# A nanobody against a Spiribacter DUF4325 domain-containing protein

Target sequence: MTSAIKPEGSDLASRATGAALRESIEQSARDDGLATVDLSGVQTLAESFADEAFGVLALRHGVDWVVEHVEFHGASEAVLTTIARVIDRRYPVEVA

Starting nanobody (VHH) sequence: EVQLVESGGGLVQAGGSLRLSCVASGITISNDVMAWYRQPPGNERDWVATIWLKWTAYADSVKGRFTVSRDNAKNTLYLQMNSLEPEDTATYYCWDHDNGIWGQGTLVTVSS

Folding the sequences together gives this model.
Amino acid sequence: MTSAIKPEGSDLASRATGAALRESIEQSARDDGLATVDLSGVQTLAESFADEAFGVLALRHGVDWVVEHVEFHGASEAVLTTIARVIDRRYPVEVA
Amino acid sequence: EVQLVESGGGLVQAGGSLRLSCVASGITISNDVMAWYRQPPGNERDWVATIWLKWTAYADSVKGRFTVSRDNAKNTLYLQMNSLEPEDTATYYCWDHDNGIWGQGTLVTVSS
């Protein structure tokens, strides 16, 4: 049985706890090839938390890596949209 | 010209299924946050489902019955609607968050 990473609390707002989540994701990807993040209890997701947890993750590894190694379960519309926005911010469209 | 065109709506009996399509032209939707919304007669437009890359989110009222998906080769967003109920009667709209555009809508009527 694969254990999901479940962030503590329903209101995720601090960069410190965002960085801790990012490190847990990176560890699970190294150890298991996949990180499953359970967001079903999350009511609010501040952009600062999301940027530190997922934006920096995409900056470090690229969006393709995040798609390959990360699963999000139970996200609301607002949570998923915030994650998309912070990842897009760190991965701007190239102009040819 | 940039547009989203929905199709697949119609009249269906309760318990039935429909698949809606949203074909995009003038833009590529493969990396966009895409969504389905619906507007029941005489009511506000309500969120149904969102997809970004491989990740999805659903309104509680449709979880387990509706599935959003995307075919990047066809530049098309889909909504598979199963176990339809009369409360699902609405005009369904495709939304591209990244470009800020709506489709014109496709009507779904679920009869009891």

The site spans two target helices, one carrying Val66 and Val67 and the other running from Glu77 through Asp88, plus the Val70 to Phe72 strand. The binder's CDR2 supplies most of the starting contacts, while its framework residues Tyr37 and Trp47 meet target Glu77. Numbering is sequential along each chain, with no antibody scheme.

All structures and binding effects here are computed rather than measured, and may be mistaken. Each design is compared with the parent, the best design so far. Changes are always in the binder.

## The CDR2 face

Is T56F+A57K an improvement over the parent?

Result: No, a large predicted step backward. Binder Thr56 only grazes target Leu80, and Ala57 rests against target Ala75. With two bulkier side chains, no reliable pose emerges. Crowding is plausible, but either change could be responsible.

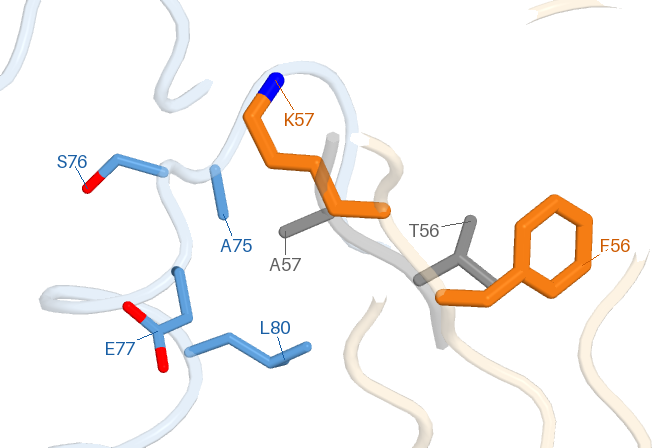
T56F+A57K near target Ala75, Glu77 and Leu80, with old side chains gray, new ones orange and target residues blue. Here and below, any dashes link polar atoms that lie close in one sampled model; the description keeps to bonds found in a majority of the models.

Does W52F gain or lose affinity?

Result: It gains predicted affinity and becomes the parent. Binder Trp52 lies against target Ile83, Ala84 and Ile87; Phe52 keeps the last two and reaches Asp88. Binder Trp55 now touches target Ile87, although binder Lys54 loses its salt bridge to target Glu71. The smaller ring may let both aromatics settle against the helix.

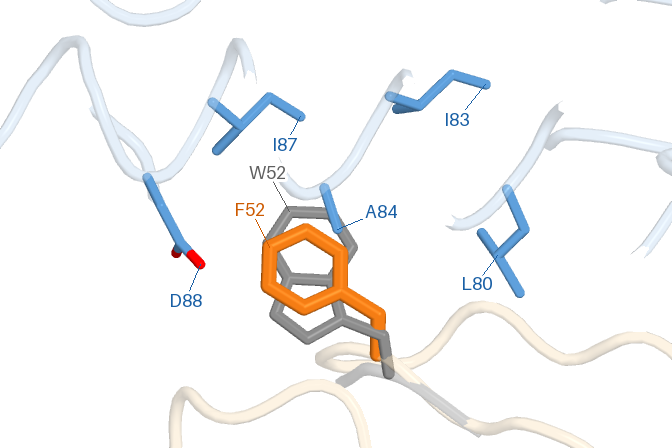
W52F beside target Ile83, Ala84, Ile87 and Asp88.

W55H+H97S: keep or toss?

Result: Toss; predicted binding worsens sharply, with no dependable pose. Binder Trp55 contacts target Val66, Val67, Glu71, Phe72 and Ile87 and hydrogen-bonds to the Val70 backbone, whereas binder His97 just brushes target Thr81. Losing the broad indole ring is the likelier cause, though it is not tested alone.

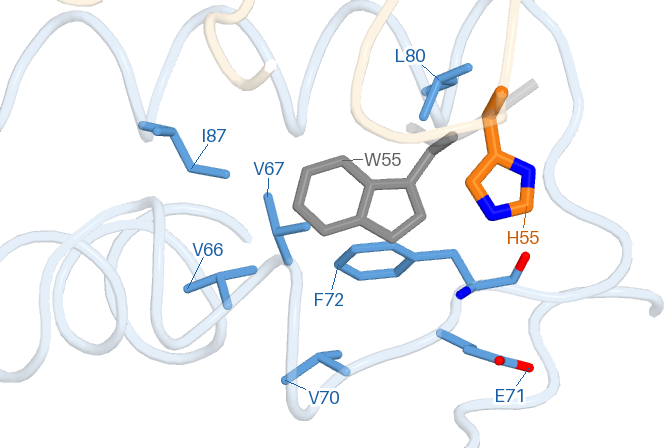
W55H among target Val66, Val67, Val70, Phe72 and Ile87.

Up, down or flat: how does F52N affect binding?

Result: Far down, by prediction. Binder Phe52 covers target Ala84, Ile87 and Asp88, but with Asn52 the complex cannot be placed confidently. A short polar side chain probably leaves this largely nonpolar patch poorly covered.

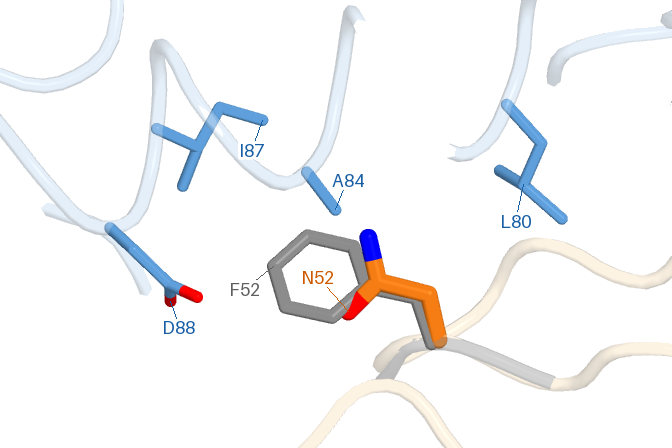
F52N laid onto the parent's pose, near target Ala84, Ile87 and Asp88.

Is T50M enhancing, neutral or detrimental?

Result: Neutral in the prediction, so Thr50 stays. Binder Met50 keeps threonine's contact with target Leu80 and adds Glu77. The longer chain apparently fits without offering an advantage.

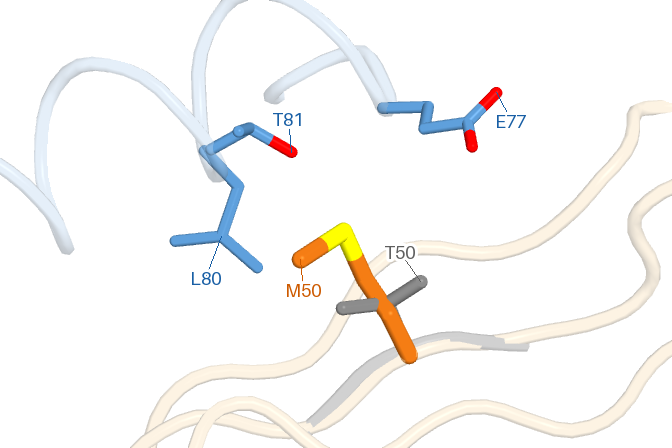
T50M beside target Glu77, Leu80 and Thr81.

## Along the target helix, from Glu77 to the Tyr91 loop

Does N31R+H97Y improve on the parent?

Result: Yes, a predicted improvement, and both changes carry forward. In CDR1, Asn31 barely reaches target Asp88, while Arg31 lies against target Tyr91. In CDR3, Tyr97 turns histidine's glancing contact with target Thr81 into packing and hydrogen-bonds to target Glu77. Binder Phe52 loses contact with target Asp88. Both longer side chains bridge gaps, so either may contribute.

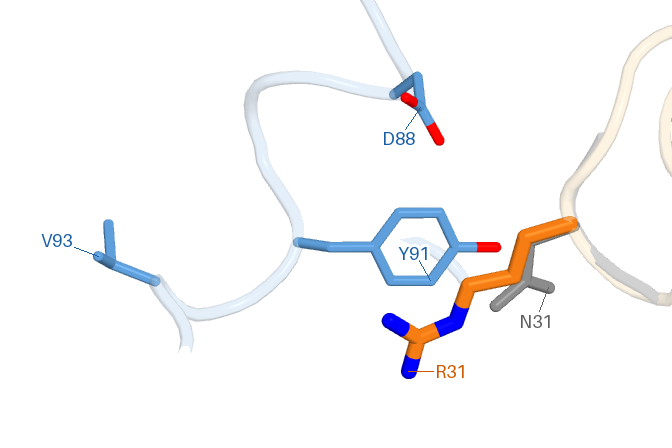
N31R near target Asp88, Tyr91 and Val93.

Would F52K+Y97W lose or gain affinity?

Result: Neither, as modelled, and the parent stands. Binder Lys52 keeps target Ala84 and gives up Ile87, but forms a salt bridge with Asp88. Binder Trp97 preserves the Glu77 hydrogen bond and Thr81 contact, and also packs against Glu77. Binder Trp47 and Thr50 gain hydrogen bonds to that same target glutamate. These additions may offset the lost phenyl ring.

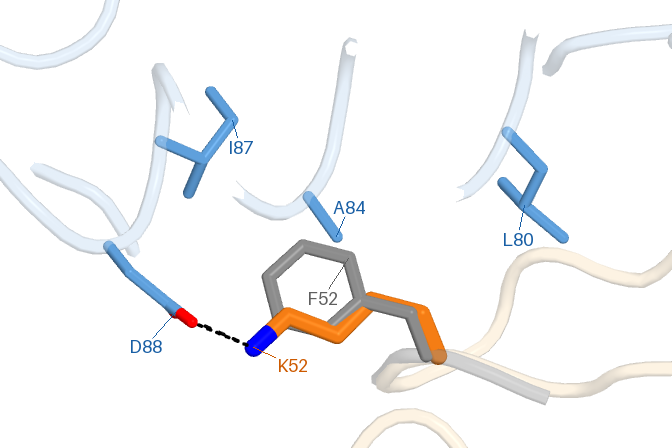
F52K beside target Ala84, Ile87 and Asp88.

Keep or toss A57N+Y97H?

Result: Toss; binding is predicted to be much worse. Binder Ala57, which touches target Leu80 in this parent, becomes an asparagine that meets Ala75 instead and hydrogen-bonds to its backbone. Binder His97 retains target Thr81 but not the Glu77 hydrogen bond, and binder Trp47 also loses Glu77. New contacts from binder Thr50 to target Glu77 and binder Phe52 to target Ile83 apparently fail to compensate.

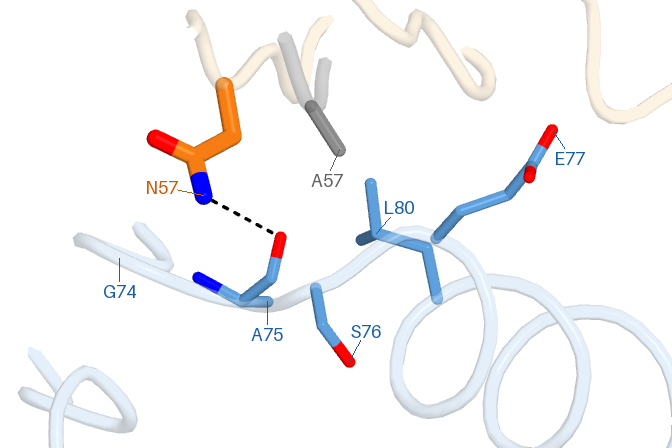
A57N near target Ala75, Ser76 and Leu80.

Does D98E send binding up, down or nowhere?

Result: Predicted binding is flat, so Asp98 remains. It sits close to target Asp88, a like charge, whereas binder Glu98 has no lasting target contact. Any repulsion there seems to cost little.

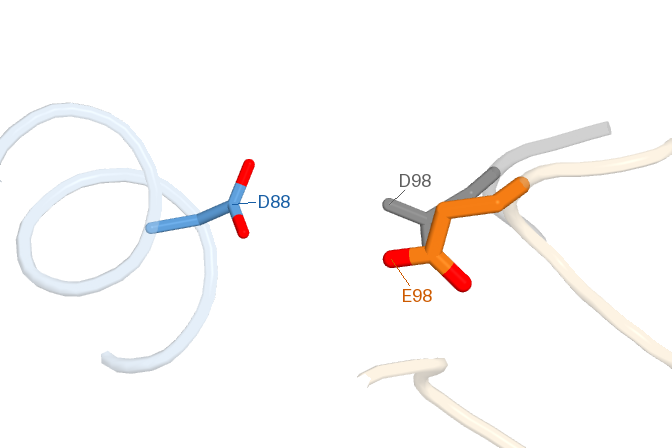
D98E near target Asp88.

How would you classify Y97D: enhancing, neutral or detrimental?

Result: Detrimental to predicted affinity. Binder Asp97 loses tyrosine's hydrogen bond to target Glu77 and its packing against Thr81, and only skims Arg85. A short carboxylate is a poor partner for glutamate, which likely explains the drop.

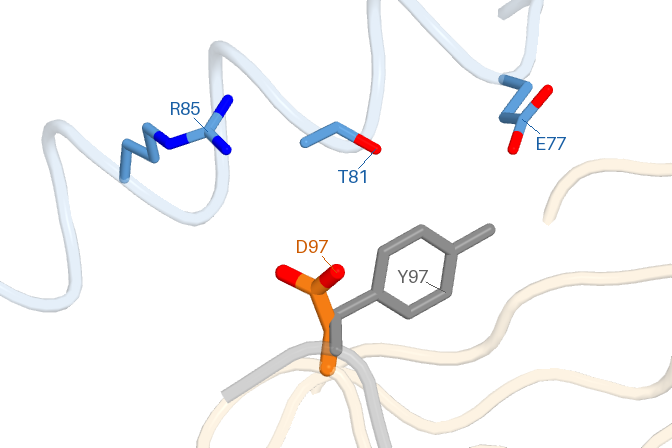
Y97D near target Glu77, Thr81 and Arg85.

Is T50L+W55V better than the parent?

Result: No, it is predicted to be far worse and has no convincing pose. Binder Thr50 normally meets target Leu80, and methionine is tolerated there, so suspicion falls mainly on position 55. Valine can neither match tryptophan's reach across target Val66, Val67, Phe72 and Ile87 nor offer a side-chain hydrogen bond to Val70.

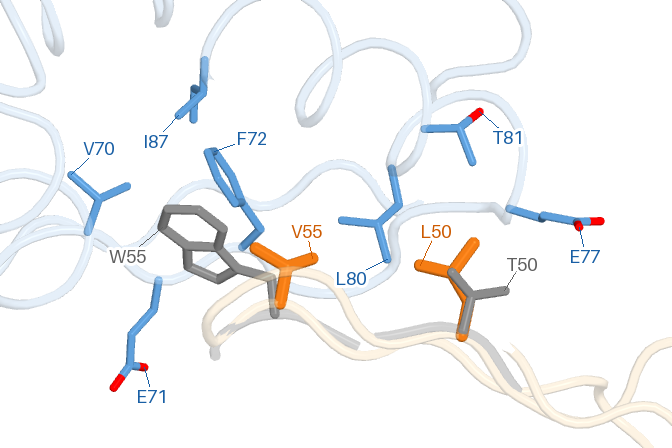
T50L+W55V laid onto the parent's pose, near target Val70, Phe72, Leu80 and Ile87.

Is affinity gained or lost with R31K+Y97Q?

Result: Predicted affinity is lost. Binder Lys31 still lies against target Tyr91, but Gln97 loses the Glu77 hydrogen bond and scarcely meets Thr81. The contacts point to position 97, although a cost from lysine cannot be excluded.

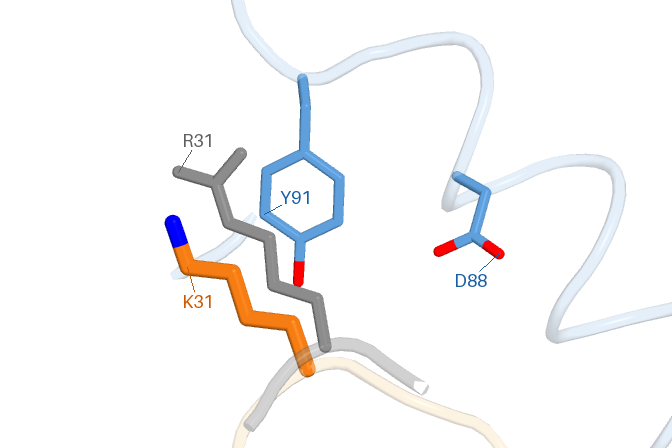
R31K beside target Asp88 and Tyr91.

## CDR2 and its neighbors

V33L+A57N: worth keeping?

Result: Toss it; modelled binding falls steeply. Binder Leu33 presses against target Thr81 and Ala84, which valine only grazes. Binder Asn57 again trades target Leu80 for a hydrogen bond to the Ala75 backbone. Both Asn57 designs fare badly, which casts doubt on that trade, but neither isolates it.

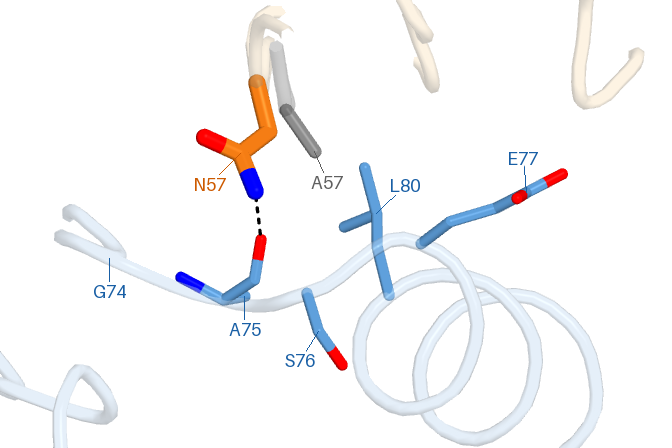
A57N beside target Ala75, Glu77 and Leu80.

Up, down or flat for F52L+L53E?

Result: Sharply down in the model, with no trustworthy pose. In the parent, binder Phe52 covers target Ala84 and Ile87, and binder Leu53 meets target Val67. Shrinking the first and placing a charge beside that valine could each be costly.

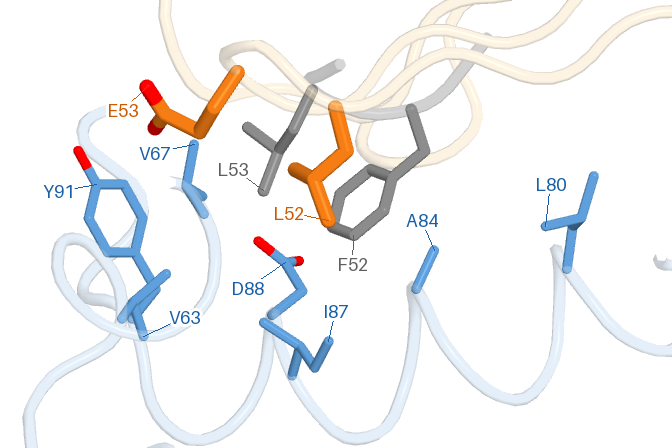
F52L+L53E near target Val63, Val67, Ala84 and Ile87.

Does A57T count as enhancing, neutral or detrimental?

Result: It is computed to be neutral, and Ala57 stays. Binder Thr57 hydrogen-bonds to the target Ala75 backbone and adds Ser76 and Glu77 contacts. Unlike asparagine, it also keeps Leu80. Binder Tyr37 loses its hydrogen bond to target Glu77, perhaps cancelling the gains.

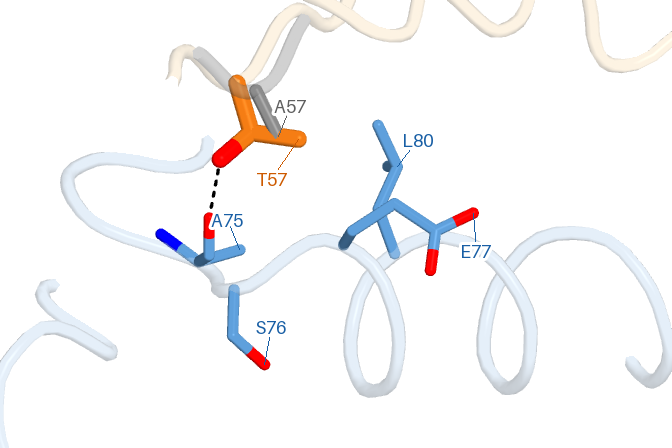
A57T beside target Ala75, Ser76, Glu77 and Leu80.

Is A57Y an improvement?

Result: No, the prediction is a major step backward, without a credible pose. Binder Ala57 sits against target Leu80, where a tyrosine ring probably lacks room. That fits threonine being tolerated while every design with something larger here does badly.

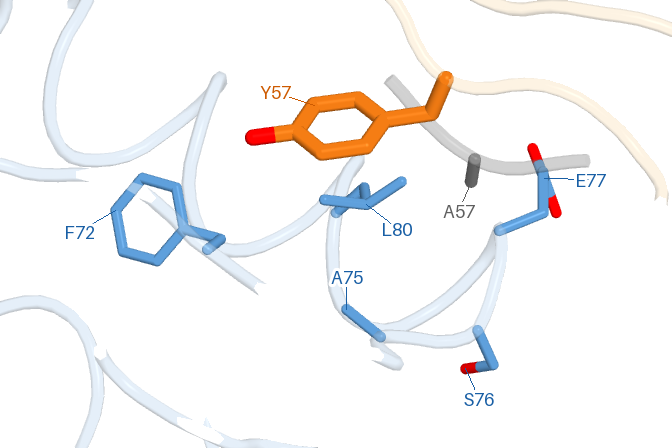
A57Y near target Phe72, Ala75, Glu77 and Leu80.

Does F52M+W55Y lose or gain affinity?

Result: It loses a great deal of predicted affinity, and its pose is uncertain. Both aromatics that share target Ile87 change at once. Binder Met52 lacks a ring to lay over target Ala84, and Tyr55 may not reproduce tryptophan's shape or its hydrogen bond to the target Val70 backbone. Their effects cannot be separated.

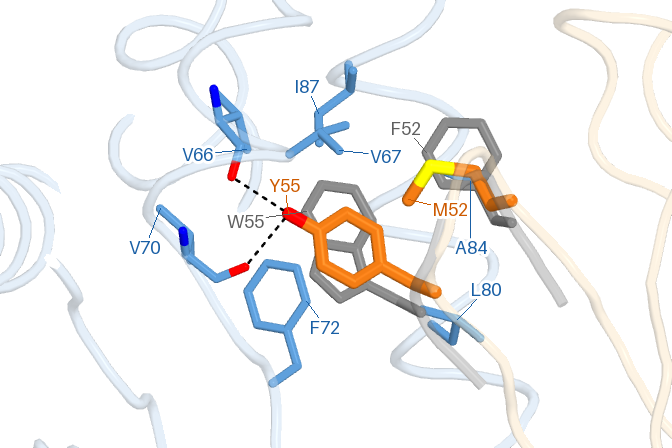
F52M+W55Y near target Val66, Val70, Phe72, Ala84 and Ile87.

## Around target Ala84 and Val67

V33T+N99H: keep or toss?

Result: Keep; predicted binding improves, making this the parent. Binder Thr33 sits against target Ala84, which the similarly sized valine barely reaches. Neither Asn99 nor His99 in the binder holds a steady target contact. The contacts explain little of the gain, and neither change can claim it alone.

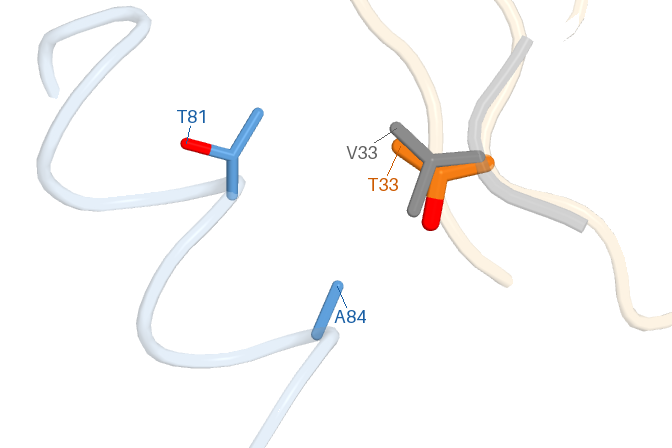
V33T beside target Thr81 and Ala84.

Which way does T33L+K54F move binding: up, down or flat?

Result: Down by a large predicted margin, so the parent stands. Binder Leu33 adds target Thr81 to its Ala84 contact, but binder Tyr97 loses Thr81. Binder Phe54 still touches target Val67 yet lacks lysine's hydrogen bonds to the Val67 and Val70 backbones. Those lost bonds are a likely cause, though Leu33 also appears only in much poorer designs.

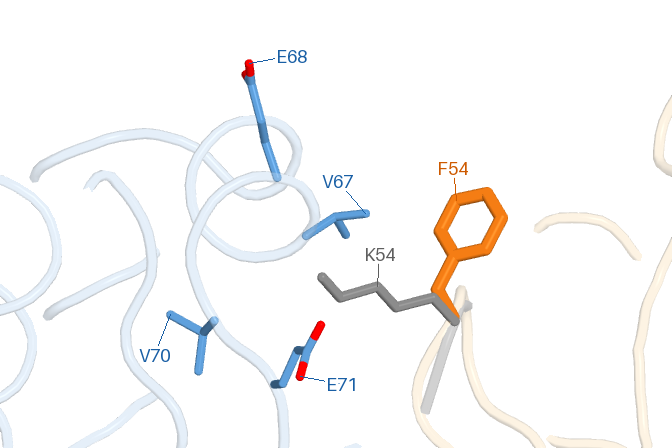
K54F near target Val67, Glu68, Val70 and Glu71.

## What this target wants

The best design overall carries N31R+V33T+W52F+H97Y+N99H. It is predicted to bind far better than the start, with a confidently modelled interface.

Final sequence: EVQLVESGGGLVQAGGSLRLSCVASGITISRDTMAWYRQPPGNERDWVATIFLKWTAYADSVKGRFTVSRDNAKNTLYLQMNSLEPEDTATYYCWDYDHGIWGQGTLVTVSS

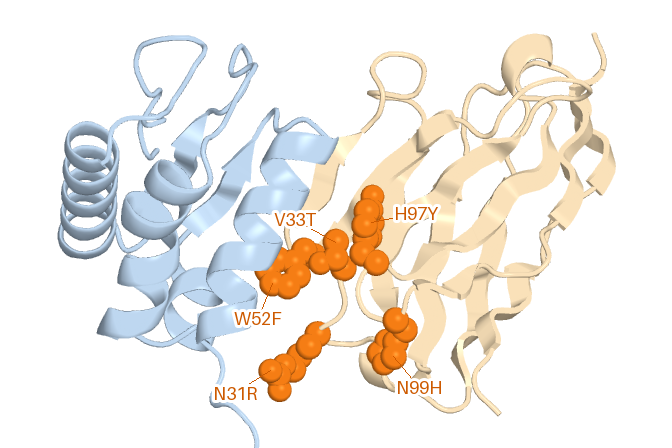
The final complex, with the target pale blue, the binder pale orange and side chains that differ from the start as orange spheres.

The predictions favor a CDR2 core with Trp55 across target Val66, Val67, Phe72 and Ile87, and Phe52 over target Ala84 and Ile87. Binder Leu53 adds nonpolar contact with target Val67, while Lys54 and Trp55 hydrogen-bond to the target backbone. Every design replacing binder residue 53, 54 or 55 fares much worse, though always alongside another change. Lys52, paired with target Asp88, breaks even in the company of Trp97.

Around that core, the models prefer a large aromatic hydrogen-bond donor at binder position 97, spanning target Glu77 and Thr81, with framework Tyr37 and Trp47 also meeting Glu77. Binder Arg31 reaches target Tyr91 and compact Thr33 meets target Ala84, each having arrived with a partner change. Position 57 suits alanine or threonine against target Leu80, while positions 50 and 98 tolerate the single changes tried.

The predictions argue against asparagine at binder position 52, bulk at 57 and short polar or acidic side chains at 97, and cast doubt on leucine at 33. Extra contacts alone often bring no predicted gain, especially when existing packing or hydrogen bonds are lost.